# Designing a minibinder for GDP-mannose pyrophosphatase

The target is GDP-mannose pyrophosphatase from Planctomycetota.

Target sequence: MPEELLLTTSRFKVVRDRFVTSSGVTKNREIVRHPGAVVMVPRLPDGSVCLIRNYRISVNQTLIELPAGTLDPQETPQSQAERELIEETGYRAGTMKFLHAFYLSPGILDERMHLFLATDLVAGEAAREVGEEITNLVVPWTEAIAMIFRGEIQDAKTIASLLYVDRLDSH

Starting binder: SNMTLEELMERQQELEDRLMSIVRQLMKDPGSEELQDQVMDVIEELSIALGHIVVAQIREAENQ

Predicted structure:
Amino acid sequence: MPEELLLTTSRFKVVRDRFVTSSGVTKNREIVRHPGAVVMVPRLPDGSVCLIRNYRISVNQTLIELPAGTLDPQETPQSQAERELIEETGYRAGTMKFLHAFYLSPGILDERMHLFLATDLVAGEAAREVGEEITNLVVPWTEAIAMIFRGEIQDAKTIASLLYVDRLDSH
Amino acid sequence: SNMTLEELMERQQELEDRLMSIVRQLMKDPGSEELQDQVMDVIEELSIALGHIVVAQIREAENQ
Repeated sequence: MPEELLLTTSRFKVVRDRFVTSSGVTKNREIVRHPGAVVMVPRLPDGSVCLIRNYRISVNQTLIELPAGTLDPQETPQSQAERELIEETGYRAGTMKFLHAFYLSPGILDERMHLFLATDLVAGEAAREVGEEITNLVVPWTEAIAMIFRGEIQDAKTIASLLYVDRLDSH
Repeated sequence: SNMTLEELMERQQELEDRLMSIVRQLMKDPGSEELQDQVMDVIEELSIALGHIVVAQIREAENQ
């Protein structure tokens, strides 16, 4: 059955999906629709990765993350990745390579992540928005992987993206 | 934290249930910025909870 739009906000939509159970009961399921996101792995020539420290008001913590941004529906994922990387880190990528798309929690939230590898980096000025508390954290690649297992990196999109790239390096 | 994989999965389910509860409240008060912010907050908590689950799953696989 077609879904019913219940709410639109600047950051998400809520829809109702109607389905019939095997016993013949009609049920409603509310689902959060997300416009999608880009996540970038900025690799320096020595193999280091540029992470960010990002203060998240929602959990009152500074999280260590890869740079990422919510997709603008009017922009391609690659163009968004190029712009978001500059804005959050100040790095401009000479190469922005799409690697993979994946969902983190598709049963309840349809946020589709678009993973990019950013290389041939040129440093510049970040363009942080008012109120953003973001700083760069450049670490050796092996340290970034170790930070996952020490619990210093907690964010699922960052964990999945780092491990995906790490496995590609192993080939 | 030293939560078991089972405890982490229970936490994930609790967050999903909380997200749906907030969404149902928001539908009764669709202009509420506070409820919209709560949706975004739970989405961030879900990402953290899922991250812990992934690490726990990898550790269990390495122990087999």

All structures and binding outcomes here are computed predictions, not measurements.

## The binding faces of the two helices

What do S47Y and H52T do in the binder's helix 2? They are predicted to weaken binding. Y47 keeps the backbone hydrogen bond to target A156 and reaches target L104, L109 and E111, but loses serine's side-chain bond to A156. T52 gives up histidine's hydrogen bond to target Q154. The losses seem to outweigh the gains, and the starting design stays.

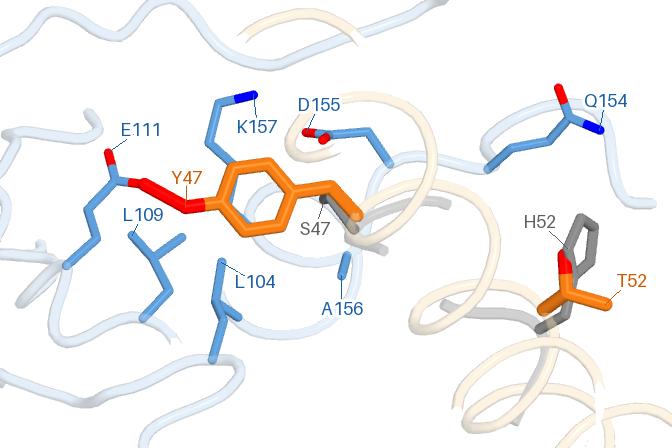
S47Y and H52T near target L104, L109, E111, Q154 and A156, with old side chains gray, new ones orange and target residues blue. Each close-up shows one of several predicted models, with close polar atoms joined by dashes; the text follows the consensus of the predictions, so the two can differ.

How does L19F, in helix 1, fare? Computed binding is about unchanged. The larger ring keeps leucine's contact with target I108 and adds target V32, while binder M20 loses I108. This may be an even trade, and it is not adopted.

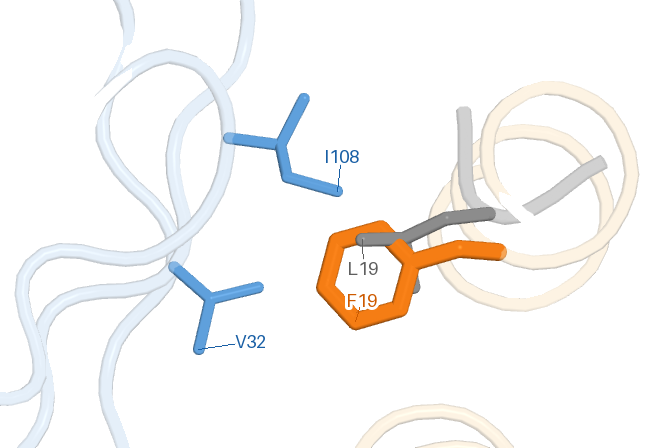
L19F beside target V32 and I108.

What about G51F with R59W, late in helix 2? The pair is predicted to be very harmful, and the binder cannot be placed reliably. G51 lies close to target Q154, A156 and I159, possibly leaving no room for a ring. However, R59 hydrogen-bonds to the backbone of target F149, so either mutation could be responsible.

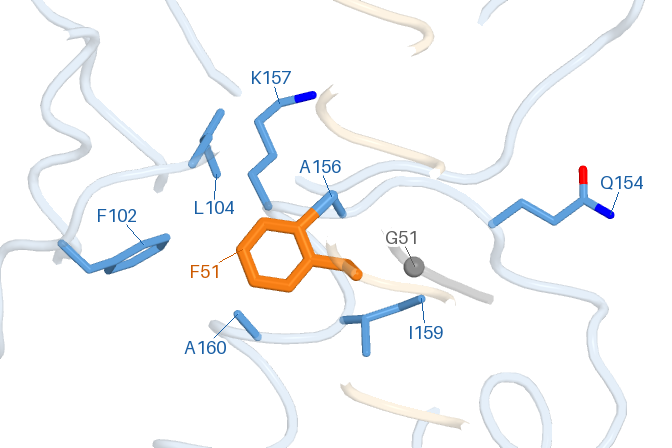
G51F among target L104, Q154, A156 and I159.

What follows from E16F and Q36L, one in each helix? Computed binding goes down. F16 still rests on target I108, and L36 adds target R11 to glutamine's contacts with T9 and F12. The cost may lie elsewhere: binder D37 loses its salt bridge to R11, and binder L19 leaves I108.

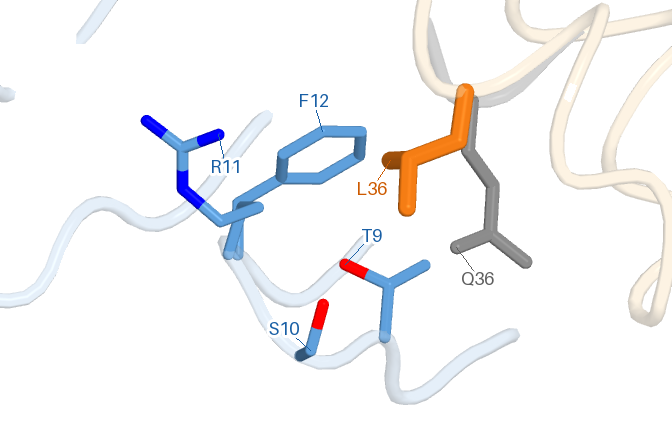
Q36L beside target T9, R11 and F12.

How does helix 2 respond to M40K and I48F? This mutant is predicted to weaken binding greatly, with no dependable bound structure. Beforehand, M40 lies against target R11 and F12, and I48 against target V59 and L63. Lysine might repel R11, or phenylalanine might crowd its site.

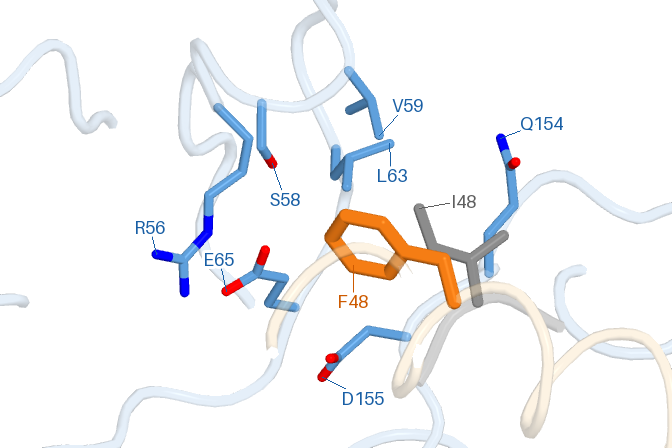
I48F near target R56, V59 and L63.

## Around the middle of helix 2

What happens with E45M and S47G? Computed binding goes up, and this becomes the best design so far. E45 only grazes target V59, whereas M45 settles against target S58. G47 loses serine's side-chain hydrogen bond but keeps the backbone bond to target A156. Glycine may allow a closer fit, though neither mutation is tested alone.

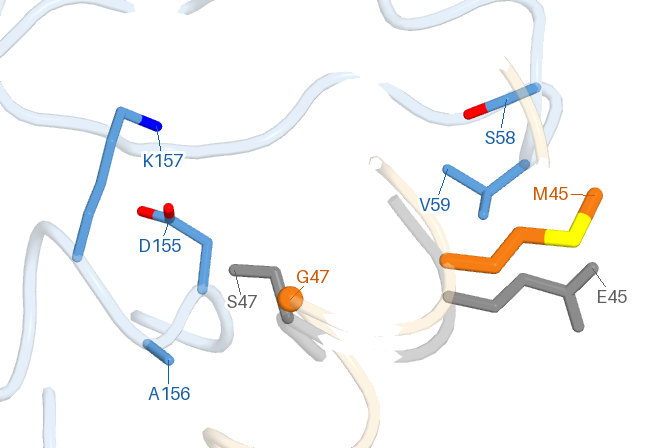
S47G and E45M near target S58, V59 and A156.

Does Q36A, early in helix 2, make a difference? It is predicted to be harmless, but is not kept. Alanine still touches target F12 and loses target T9, suggesting that the T9 contact contributes little.

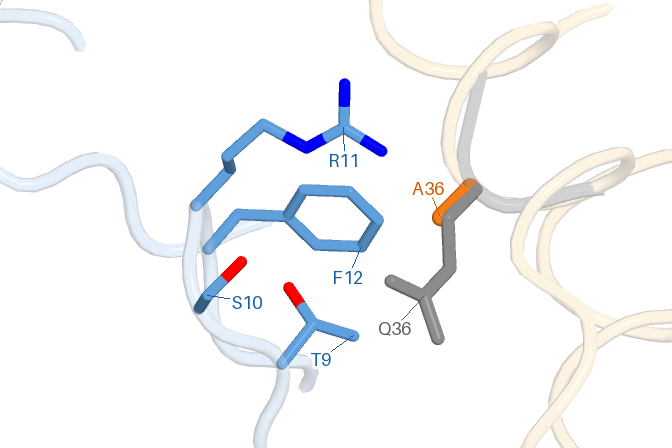
Q36A beside target T9, R11 and F12.

What is the effect of D41L with E44R? The pair is predicted to be harmful. E44 forms a salt bridge with target R56 and a hydrogen bond with target S58. R44 loses both and brings two positive charges together, a likely penalty. L41 also makes less contact with S58 than aspartate does.

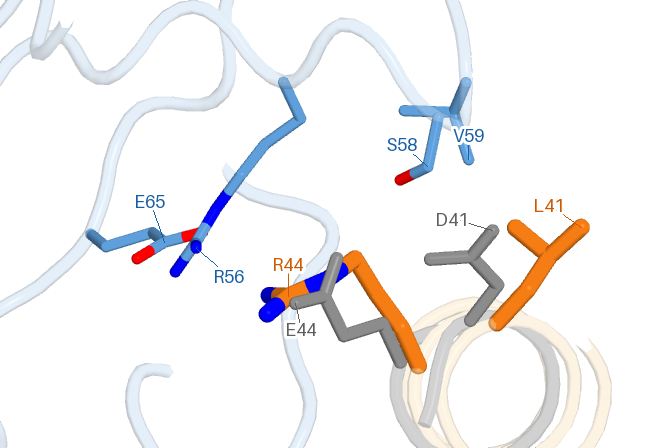
E44R and D41L near target R56, S58 and V59.

And D41Y with E44S, at the same positions? Computed binding goes down sharply. Y41 still meets target S58 and S44 still hydrogen-bonds to it, but the salt bridge to target R56 is gone. That loss probably matters, although the contacts do not explain why the drop exceeds the arginine mutant's.

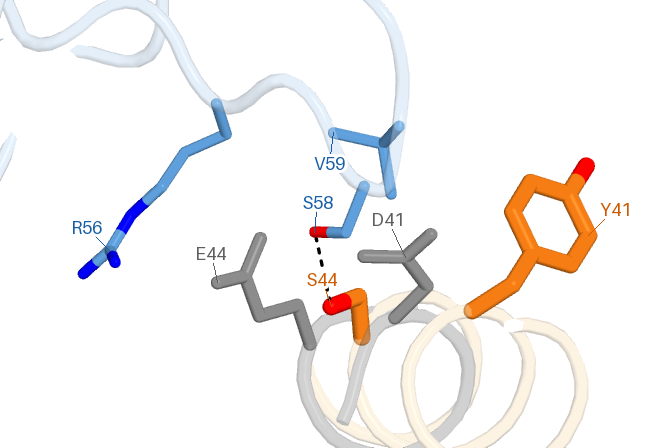
E44S and D41Y near target R56, S58 and V59.

What if E44Y comes with Q12L in helix 1? The mutant is predicted to weaken binding. Q12 only brushes target S105, and L12 has no lasting contact. Y44 spreads over target R56, V59 and L63 and hydrogen-bonds to target E65, while binder L50 leaves target L104 and A156. The added contacts apparently cannot replace that packing and the R56 salt bridge.

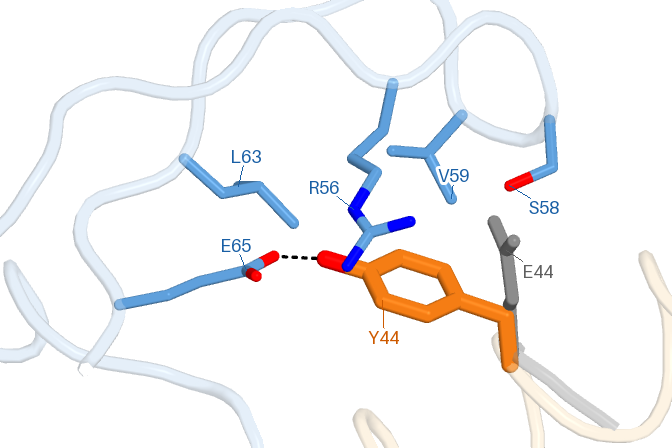
E44Y among target R56, V59, L63 and E65.

## Both sides of the connecting loop

How does L19F fare alongside M27L in helix 1? The pair is predicted to strengthen binding, and both are carried forward. F19 again adds target V32, while L27 keeps target L6 and exchanges target L7 for V14. Since L19F alone made little difference earlier, the gain may come from branched leucine fitting these hydrophobic strand residues, or from the combination.

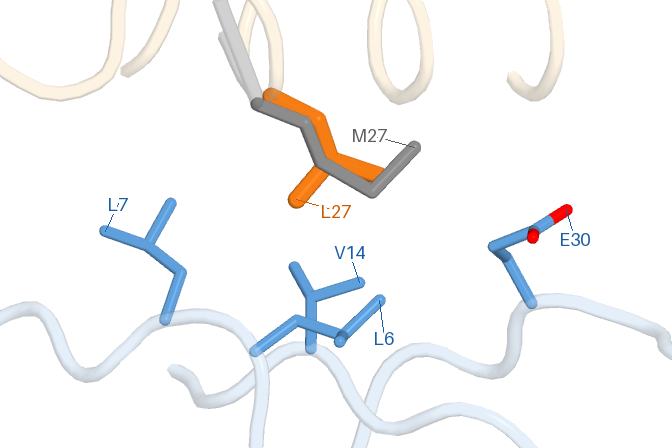
M27L beside target L6, L7 and V14.

What does Q36E do? Computed binding holds steady, so Q36 stays. Glutamate keeps target T9 and gains a salt bridge to target R11, but loses target F12. Water competes for surface charges, which may limit the bridge's value.

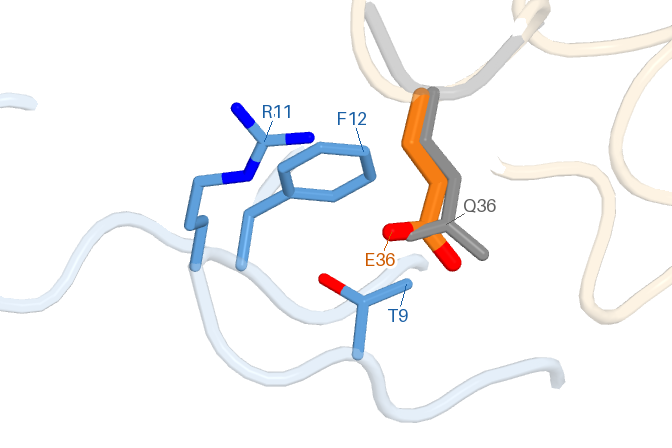
Q36E beside target T9, R11 and F12.

What if L50E, farther along helix 2, joins Q36E? This is predicted to be harmless, and neither is retained. E36 again pairs with target R11, while E50 largely withdraws from leucine's partners, target L104 and A156. That hydrophobic contact therefore seems dispensable here.

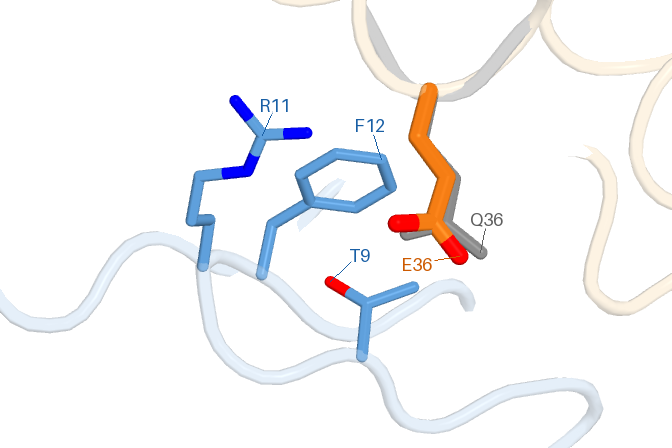
Q36E in the double mutant, with target T9, R11 and F12.

What comes of P30A in the loop, with I43L and R59L in helix 2? Computed binding hardly moves, and the best design so far stands. A30 mostly loses proline's contact with target L7, and L43 keeps target L109. L59 replaces a hydrogen bond to target F149 with packing. These effects may be small or may cancel.

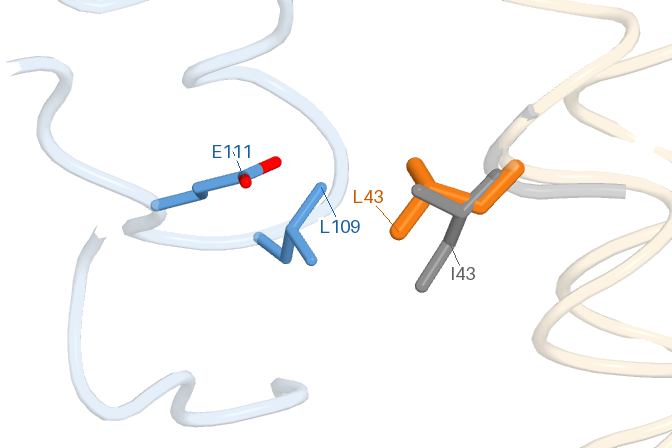
I43L beside target L109 and E111.

How do F19M, V39I and I48V fare across the two helices? Together they are predicted to be harmful. M19 retains target V32 and I108, and I39 retains target F12, but the shorter V48 scarcely reaches target V59 and L63. Lost packing at 48 is a plausible cause, though it is not isolated.

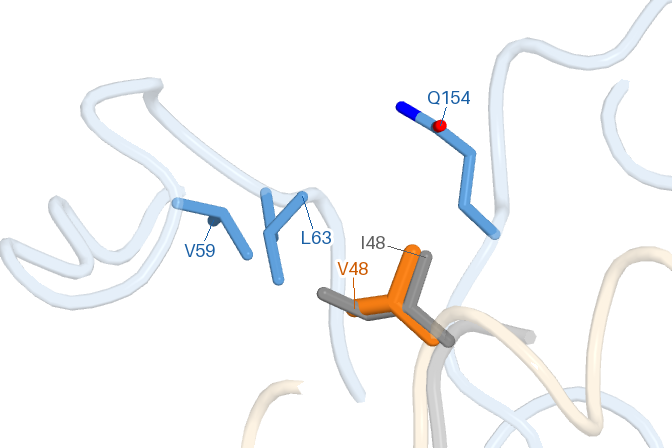
I48V near target V59, L63 and Q154.

What does I43K do on its own? It is predicted to be helpful and enters the best design so far. Lysine preserves isoleucine's contact with target L109 and adds a salt bridge to target E111. Its hydrocarbon stem and charged tip appear to suit a site where a hydrophobic residue adjoins an acid.

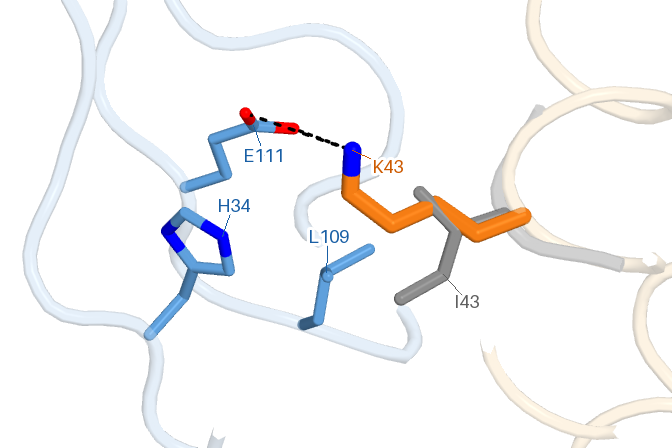
I43K among target H34, L109 and E111.

What about Q36E now, with I22T in helix 1? Computed binding stays about level, and neither is adopted. Position 22 has no persistent target contact with either side chain. E36 hydrogen-bonds to target T9, which glutamine only touches, and adds target F12 and the R11 salt bridge. Extra contacts here again seem to offer little.

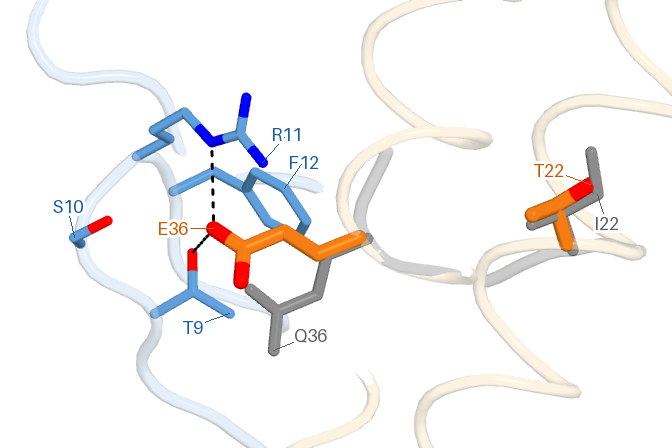
Q36E and I22T, with target T9, R11 and F12.

## Helix 1 and the far end of helix 2

What results from E16K, R24H and V54I? The mutant is predicted to strengthen binding, and all three are kept. K16 rests on target I108 as glutamate did. H24 trades a salt bridge with target E30 for a hydrogen bond and packing. The larger I54 sits against target I159, which valine barely reaches. Better packing may explain the gain, but no single mutation can be credited.

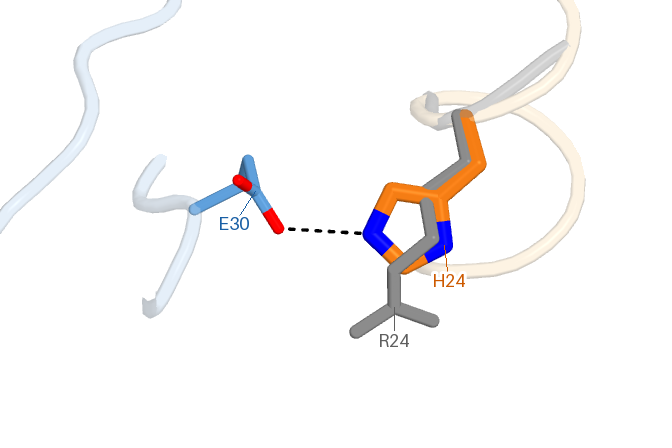
R24H beside target E30.

How do M20F and G51L affect the design? Computed binding goes down steeply, and no reliable bound arrangement emerges. M20 lies against target E30 and I108, where a rigid ring may fit poorly. Leucine at 51 may collide with target Q154, A156 or I159, consistent with the earlier G51F mutant, though both carry a second mutation.

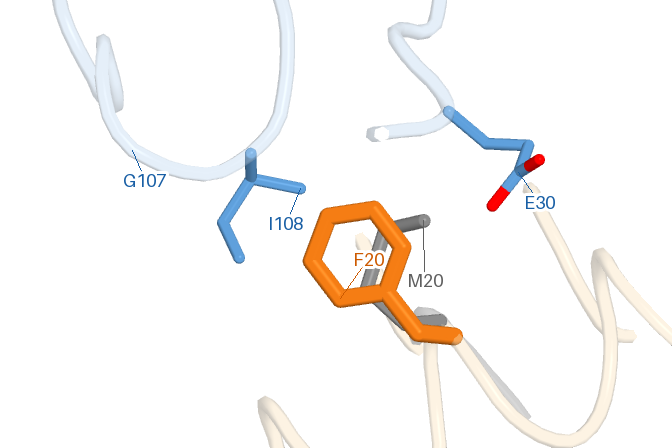
M20F near target E30, G107 and I108.

## The whole interface

The best design overall carries E16K, L19F, R24H, M27L, I43K, E45M, S47G and V54I. It is predicted to bind far better than the start, with a confidently modelled interface.

Final binder: SNMTLEELMERQQELKDRFMSIVHQLLKDPGSEELQDQVMDVKEMLGIALGHIIVAQIREAENQ

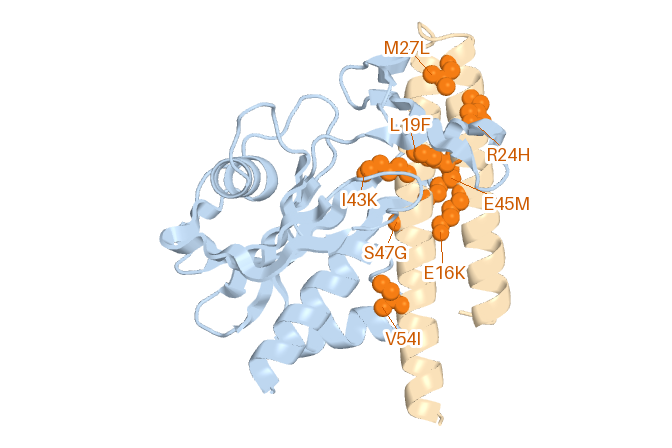
The final complex, with the target pale blue, the binder pale orange and side chains that differ from the start as orange spheres.

On binder helix 1, the predictions favor a hydrophobic face: F19, M20, V23, L26 and L27 cover target L6, L7, F12, V14, V32 and I108. Binder H24 adds a hydrogen bond to target E30.

On helix 2, they favor complementary charges, with lysine at 43 for target E111, glutamate at 44 for target R56 and probably aspartate at 37 for target R11. Around these sit hydrophobic residues: V39 and M40 on target F12, I48 on target V59 and L63, and I54 on target I159. Glycines at 47 and 51 seem to suit the close approach to target A156, while binder H52 hydrogen-bonds to target Q154. Position 36 tolerates alanine or glutamate without predicted gain.

The predictions argue against replacing E44, enlarging G51 or changing the size of I48, although each warning comes from mutants with more than one mutation.